# Fitting a nanobody to an archaeal deacetylase

How does a binder grip a surface where greasy side chains lie among positive charges? This site on an archaeal PIG-L family deacetylase poses that problem. Its strands carry Met107, Phe141, Met159 and Val161, alongside Lys158 and Arg216, while nearby loops add Lys104 and Arg106. Covering the nonpolar groups must not leave the charged ones buried without partners.

Target sequence: MKETVLVIAAHNDDQIIGAGGVLAKYAKQGKRIVTIVCSFGVVSHPHLRAEVIKKCRLEECKKADGLLGFAETIYLGLKESKFKDEFKKEAVRERIKDILKKEKPRMIFTHGLDDFHPDHKEVYNFVESIISKNQINCPVFSFDVWSVVKLRKRDLPKMVVNIDDTFGLKMKAILLHESQFSVWMIGMWLLLWKVILKDWLSGKLYGHKYAEVFYRLR

Starting nanobody: QVQLVESGGGLVQPGGSLRLSCAASGITSSNNIMGWYRQAPGKQRELVARSSSFGFIQYADSVKGRFTISRDNDKSTVYLQMNSLKPEDTAVYYCNIEEFDWDKPKPQNSWGQGTQVTVSS

This is the structural model for those sequences.
Amino acid sequence: MKETVLVIAAHNDDQIIGAGGVLAKYAKQGKRIVTIVCSFGVVSHPHLRAEVIKKCRLEECKKADGLLGFAETIYLGLKESKFKDEFKKEAVRERIKDILKKEKPRMIFTHGLDDFHPDHKEVYNFVESIISKNQINCPVFSFDVWSVVKLRKRDLPKMVVNIDDTFGLKMKAILLHESQFSVWMIGMWLLLWKVILKDWLSGKLYGHKYAEVFYRLR
Amino acid sequence: QVQLVESGGGLVQPGGSLRLSCAASGITSSNNIMGWYRQAPGKQRELVARSSSFGFIQYADSVKGRFTISRDNDKSTVYLQMNSLKPEDTAVYYCNIEEFDWDKPKPQNSWGQGTQVTVSS
Repeated sequence: MKETVLVIAAHNDDQIIGAGGVLAKYAKQGKRIVTIVCSFGVVSHPHLRAEVIKKCRLEECKKADGLLGFAETIYLGLKESKFKDEFKKEAVRERIKDILKKEKPRMIFTHGLDDFHPDHKEVYNFVESIISKNQINCPVFSFDVWSVVKLRKRDLPKMVVNIDDTFGLKMKAILLHESQFSVWMIGMWLLLWKVILKDWLSGKLYGHKYAEVFYRLR
Repeated sequence: QVQLVESGGGLVQPGGSLRLSCAASGITSSNNIMGWYRQAPGKQRELVARSSSFGFIQYADSVKGRFTISRDNDKSTVYLQMNSLKPEDTAVYYCNIEEFDWDKPKPQNSWGQGTQVTVSS
């Protein structure tokens, strides 16, 4: 039976930006990578336009999962900007509990406290709430997508992963999300360079070319 | 069921070094975190360092840069290299294992009997 590594992410590409290197490494080791994506990452627009964007993002995710060897991505369909209210719904909470019970993951990756994005913060708050209720029986680690690296945070409990062998796959998978680069060309290209710099600096600090750094949530 | 055997404690002068080891037997879950806590007379037990096979490492602020934790997953053994020892490091050092098992309602903790470390001039 394959060991499961679970990711709980707010939006379609957050798991790759934050943890693509380590997840690709675990996939190469034969681990089952399952991602829960809370929303499709579309902005509220006319219903037809939202469905076109959703289909495009689903196709991009399939390509990225295929490249990285990820087993499954589960979409919850939560309303963007409304995650606080969406996580209060019993149906949402029960679905996540059922996934946890079925998969029994060896470890979980999710968003960190310092992320600026409100949806990412609500995912963090939800995961912390299920940890505090003893509904998770595995280690839980946070990744960063939209956060400023703080020097005083480097002393937190952490996991440092050498991603020299999977960094290239991570970058390729990020670039497979073509709709994000055609719509937000300058901003998303700047994010790509930020990711490269962060992983390179983390690698240099810990004796590698590239590294990903994760912080333990309680 | 889990048995933790600490070794390597003793008496040392300030500035000296010791290496603690902790061997575990009877582990029921391969998903675990092992580490060291310490308790000085009249004080609460406090974390020193923890490590896992998947690269998680945590140190107390008071020992960063002086202590190094390492782990041999094949032998289920964790080591604590303690350098630049200070009288404040005097305590009983306890090995701990936190096991994660989805067949149980919460993570399980087991403790060793402790090994005395004394730093005195």

Residues are numbered sequentially along each chain, without an antibody numbering scheme. All structures and binding effects here are computed, and none is measured. Each candidate mutates the incumbent, the best nanobody so far, and is compared with it.

## 1. Ile57→Thr and Lys106→Arg

Binder Ile57 in CDR2 grazes target Lys158, and binder Lys106 in CDR3 brushes target Asn134 and Asn137. The pair is predicted to be tolerated, with no real gain, so the incumbent stays. Thr57 remains peripheral, and the new arginine's backbone hydrogen bond to target Asn137 brings no evident net benefit.

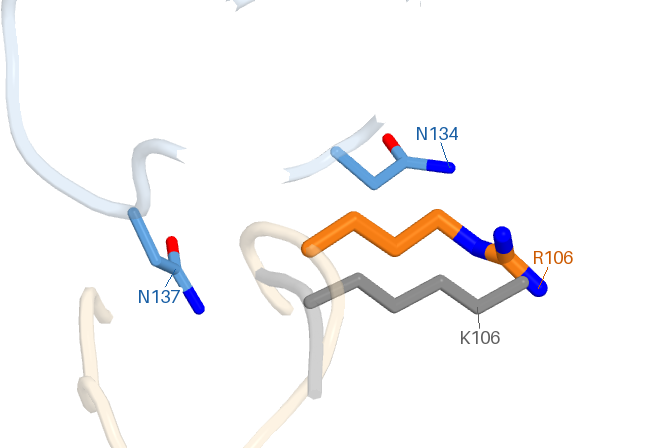
Lys106→Arg near target Asn134 and Asn137, with the old side chain gray, the new one orange and target residues blue. Here and below, any dashes link polar atoms that lie close in one sampled model; the text goes by what most predictions agree on, which may be fewer bonds.

## 2. Ser30→Thr and Asn31→Lys

In CDR1, Ser30 lightly touches target Arg106, while Asn31 lies against that arginine and hydrogen-bonds to its backbone. Predicted binding is much weaker. No reliable pose emerges; losing the asparagine's bond is a plausible cause, though both mutations could contribute.

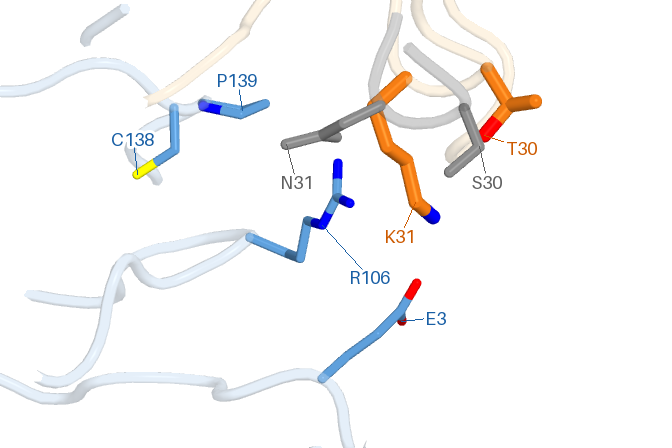
Ser30→Thr and Asn31→Lys, with target Glu3, Arg106 and Pro139.

## 3. Asn31→Asp and Ile57→Thr

This candidate changes the binder's link to the target Arg106 backbone and its glancing contact with target Lys158. It comes out far behind in the prediction, without a dependable pose. Thr57 is tolerated in candidate 1, so suspicion falls on Asp31, which matches asparagine's shape but cannot donate a side-chain hydrogen bond.

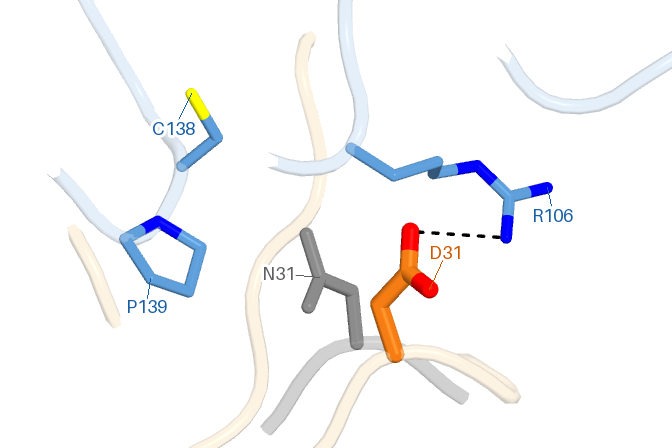
Asn31→Asp beside target Arg106, Cys138 and Pro139.

## 4. Ile33→Phe and Lys106→Pro

Ile33 in CDR1 just reaches target Arg216, and binder Lys106 skims target Asn134 and Asn137. The modelled interface deteriorates. Phe33 meets target Pro139, Phe141 and Arg216, but binder Phe56 loses its hold on Pro157 and Arg216. The two rings may compete for space, or the proline may constrain CDR3.

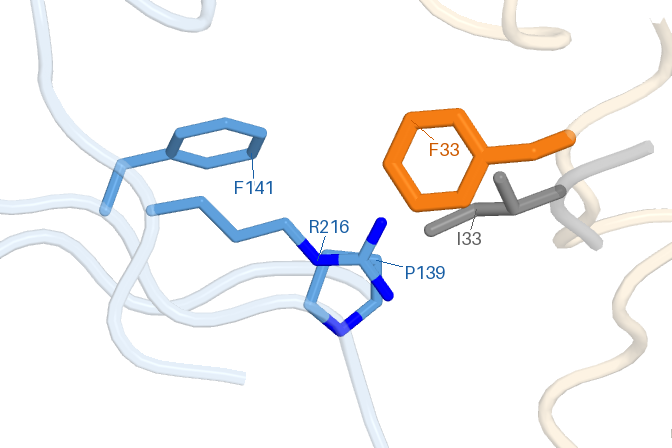
Ile33→Phe with target Pro139, Phe141 and Arg216.

## 5. Phe100→Leu

Phe100 in CDR3 rests on target Asn137, Cys138 and Pro139. Swapping it for leucine is predicted to be severely damaging. With no trustworthy pose, contacts cannot explain why, but nonpolar character alone is evidently insufficient here.

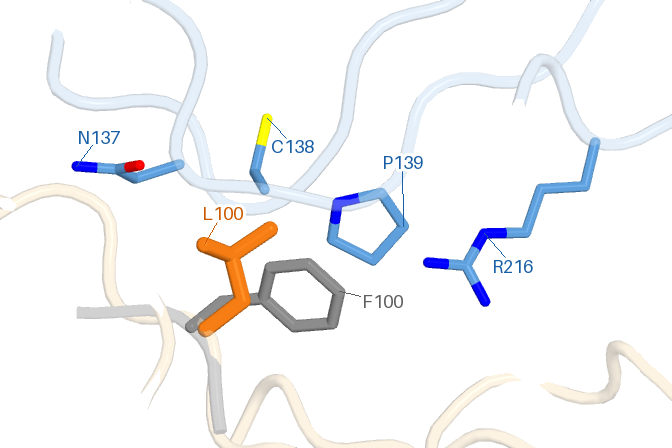
Phe100→Leu laid onto the earlier pose, near target Asn137, Cys138 and Pro139.

## 6. Ile33→Val and Pro105→Ile

Binder Ile33 makes only slight contact with target Arg216, as binder Pro105 does with target Asn134 and Asn137. The modelled interaction gets much weaker, and the binder's placement becomes uncertain. Proline may help shape CDR3, or valine may leave a gap; the pair cannot separate these possibilities.

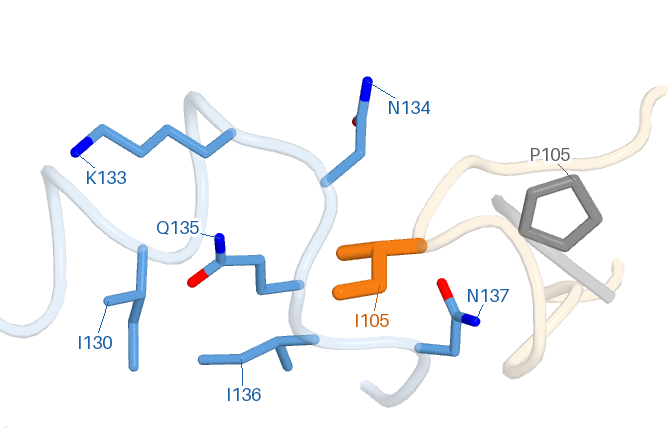
Pro105→Ile laid onto the earlier pose, near target Asn134, Ile136 and Asn137.

## 7. Gly55→Asp and Phe56→Leu

In CDR2, Gly55 skirts target residues 158 to 160, and Phe56 lies against target Phe141, Pro157, Lys158 and Arg216. The modelled interface improves, making this the incumbent.

Leu56 settles among target Met107, Phe141, Met159 and Val161, an entirely nonpolar setting that likely suits it. Binder Phe54 gains contacts with target Glu3 and Val5, plus a backbone hydrogen bond to Tyr26. Asp55 has no stable partner, but could influence the loop's shape, so the credit belongs to the pair.

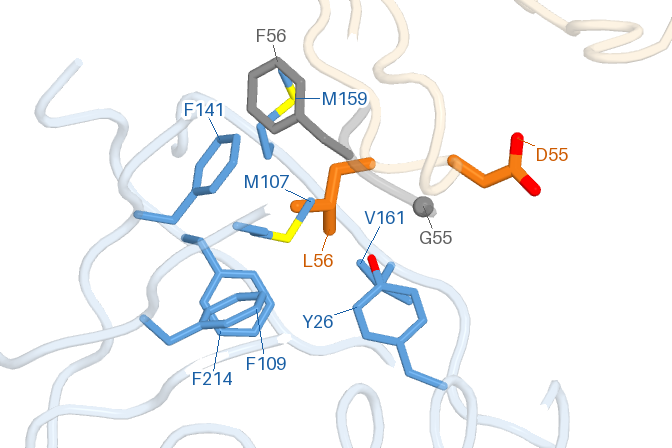
Gly55→Asp and Phe56→Leu, with the old binder laid onto the new pose, by target Met107, Phe141, Met159 and Val161.

## 8. Ile33→Phe

Binder Ile33, now resting on target Pro139, is the only residue changed. Predicted binding is stronger, and Phe33 is carried forward. The ring keeps Pro139 and adds target Phe141, Met159 and Arg216, probably filling space that isoleucine cannot. The contrast with candidate 4 suggests that its value depends on context: here the binder has Asp55 and Leu56, and no proline at 106.

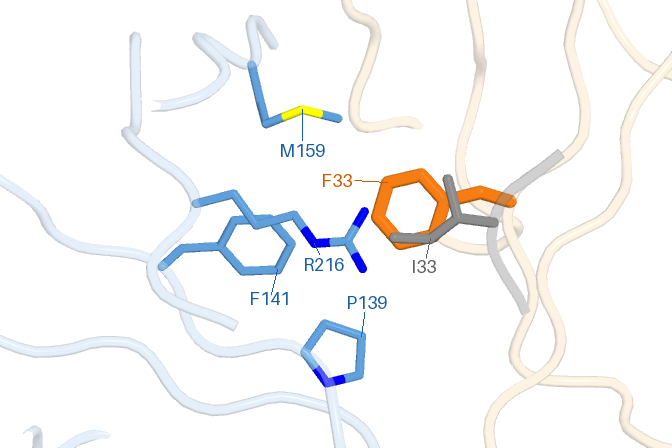
Ile33→Phe among target Pro139, Phe141, Met159 and Arg216.

## 9. Ser30→Asn and Leu56→Thr

Binder Ser30 now hydrogen-bonds to target Arg106, while Leu56 touches target Met107, Phe141, Met159, Val161 and Phe214. The modelled interface deteriorates sharply. Asn30 still bonds to Arg106, through its backbone, but Thr56 retains only Met159. A short, polar side chain probably underfills this greasy patch, although the mutation is not isolated.

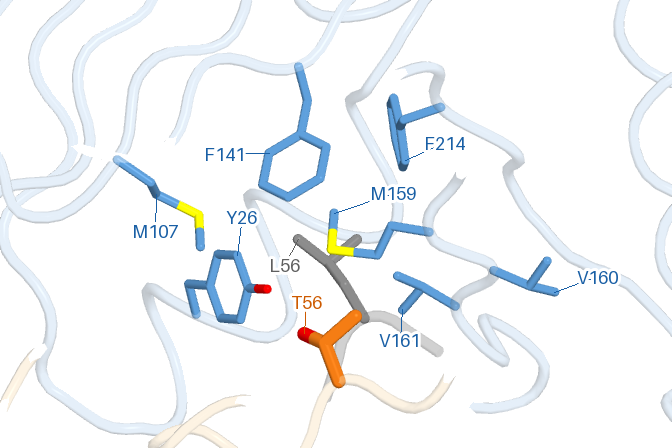
Leu56→Thr with target Met107, Phe141, Met159, Val161 and Phe214.

## 10. Phe100→Ile and Lys104→Trp

In CDR3, Phe100 covers target Cys138 and Pro139, and the binder's Lys104 grazes target Asn137. This candidate comes out ahead in the prediction and becomes the incumbent. Ile100 keeps only Pro139, Trp104 remains marginal, and binder Asp55 now leans on target Lys25. These contacts do not clearly explain the gain. Removing a positive charge near a basic surface might help, as might isoleucine's branching close to the backbone.

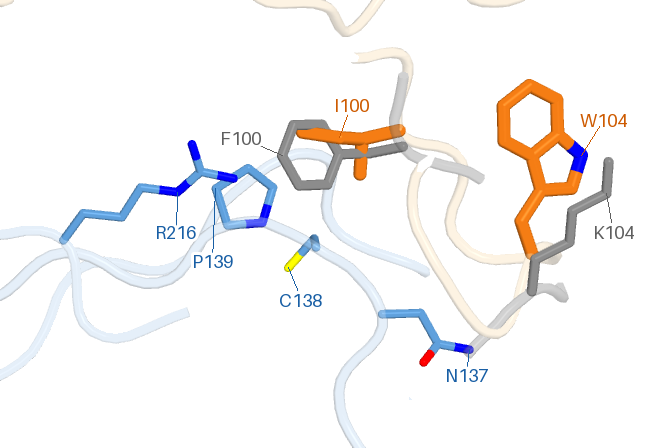
Phe100→Ile and Lys104→Trp near target Asn137, Cys138 and Pro139.

## 11. Asn31→Lys

Binder Asn31, still bonded to the backbone of target Arg106, now changes alone. The mutation is predicted to be highly damaging. Lys31 forms a salt bridge with target Glu3, but the original bond disappears, and binder Ser30 and Phe54 also lose Arg106. An ion pair apparently cannot replace that network.

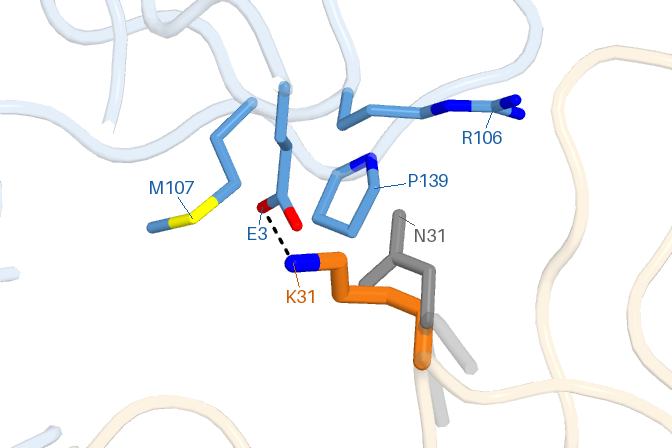
Asn31→Lys with target Glu3, Arg106 and Met107.

## 12. Tyr59→Trp and Trp102→Phe

Tyr59 in CDR2 lies against target Tyr206. Trp102 in CDR3 nestles among target Leu100, Lys104, Pro105 and residues 136 to 138, with a backbone hydrogen bond to Asn137. Predicted binding is far weaker. The binder adopts another pose, with Phe102 against target Val22, Tyr26 and Val161 and Trp59 lacking a lasting contact. The smaller ring at 102 may fail to anchor CDR3, though Trp59 could share the blame.

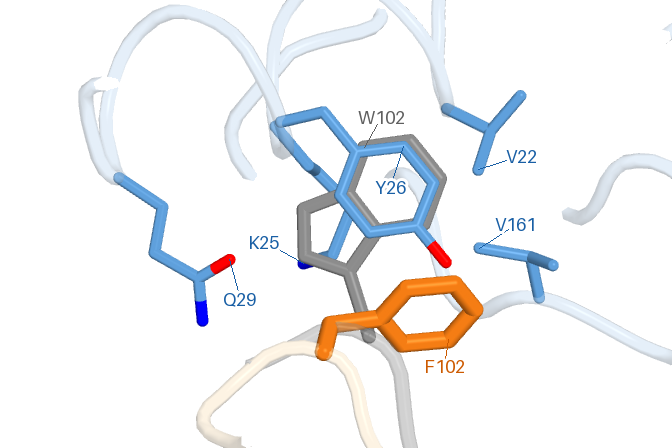
Trp102→Phe, with the old binder laid onto the new pose, near target Val22, Tyr26 and Val161.

## 13. Phe54→Gly

Phe54 in CDR2 contacts target Tyr26, Lys31, Arg106 and Met107, and its backbone hydrogen-bonds to Tyr26. Without the ring, the modelled interaction gets drastically weaker. The pose changes, leaving Gly54 just within reach of target Asp155. Lost packing and a floppier loop are both likely causes.

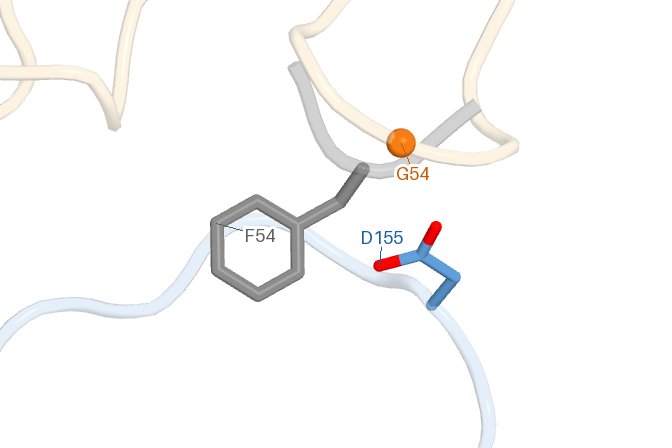
Phe54→Gly, with the old binder laid onto the new pose, near target Asp155.

## 14. Asp55→Gly and Ile100→Phe

Binder Asp55 touches target Lys25 and hydrogen-bonds to Gln29, while Ile100 sits on target Pro139. Restoring both starting residues puts the candidate far behind in the prediction, with no reliable pose. Both served in earlier incumbents, so the design may have come to depend on Asp55's polar contacts, Ile100's fit, or both.

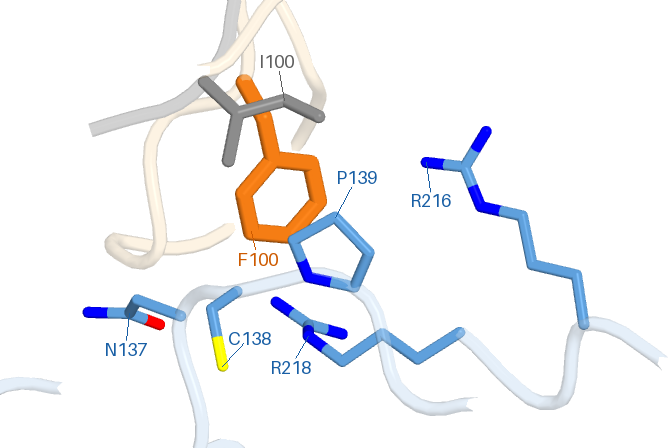
Ile100→Phe laid onto the earlier pose, near target Cys138, Pro139 and Arg216.

## 15. Trp102→His and Trp104→Tyr

Binder Trp102 spans the target surface around Leu100, Pro105 and Ile136, whereas Trp104 only brushes target Asn137. The modelled interface deteriorates. His102 keeps the backbone bond to Asn137 but none of the packing, and binder Asp103 loses its salt bridge to target Lys104. Tyr104 stays peripheral, making the smaller, more polar ring at 102 the likelier cause.

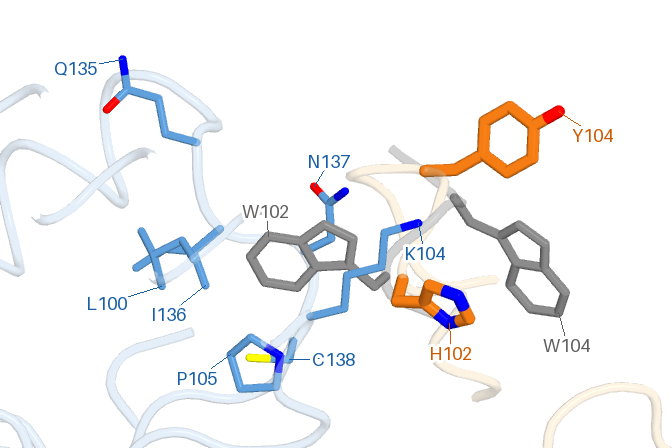
Trp102→His and Trp104→Tyr with target Leu100, Lys104, Pro105 and Asn137.

## 16. Leu56→Tyr and Gln58→Asp

Binder Leu56 occupies the nonpolar patch around target Phe141 and Val161, and Gln58 lies on target Pro157 and Met159. Predicted binding is much weaker, and no convincing pose forms. Tyrosine may be too bulky and polar for the patch, while aspartate would put a charge against nonpolar neighbors.

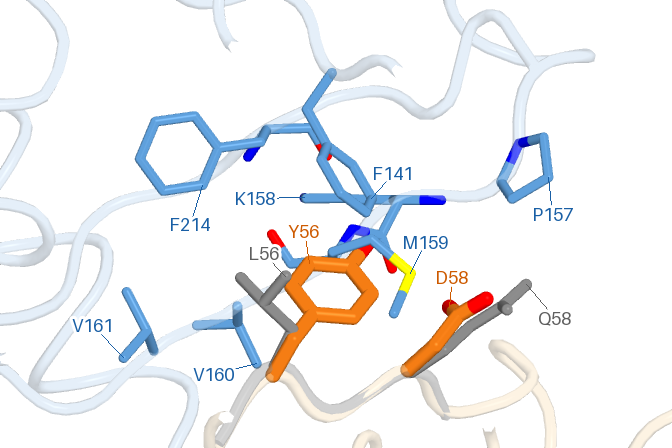
Leu56→Tyr and Gln58→Asp laid onto the earlier pose, near target Phe141, Pro157, Met159 and Val161.

## What this target wants

The best design overall is candidate 10, carrying Ile33→Phe, Gly55→Asp, Phe56→Leu, Phe100→Ile and Lys104→Trp. Its predicted binding is much stronger than the starting nanobody's, with a confidently modelled interface.

Final nanobody: QVQLVESGGGLVQPGGSLRLSCAASGITSSNNFMGWYRQAPGKQRELVARSSSFDLIQYADSVKGRFTISRDNDKSTVYLQMNSLKPEDTAVYYCNIEEIDWDWPKPQNSWGQGTQVTVSS

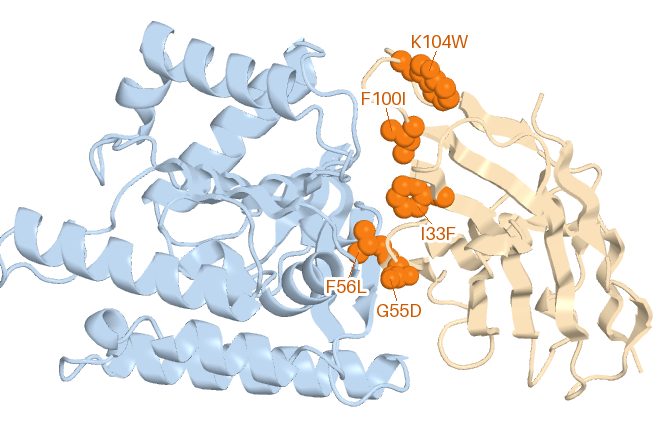
The final complex, with the target pale blue, the binder pale orange and side chains that differ from the start as orange spheres.

The predictions favor several well-fitted nonpolar anchors on the binder: a ring at 54 against target Tyr26 and Met107, leucine at 56 on the greasy strands, phenylalanine at 33 alongside that leucine, and tryptophan at 102 by target Leu100 and Ile136. Ile100 and Trp104 are supported only as a pair.

Around these anchors, the favored design keeps Asn31 bonded to the target Arg106 backbone and Asp55 bonded to target Gln29. Binder Glu98 and Asp103 pair with target Arg216 and Lys104, though neither acid is varied.

The predictions argue against a charge at binder position 31, glycine at 54 and leucine at 100. Less directly, they discourage smaller rings at 102 and polar side chains at 56. Throughout, they favor a close fit between each side chain and its neighbors over simply adding bulk or charge.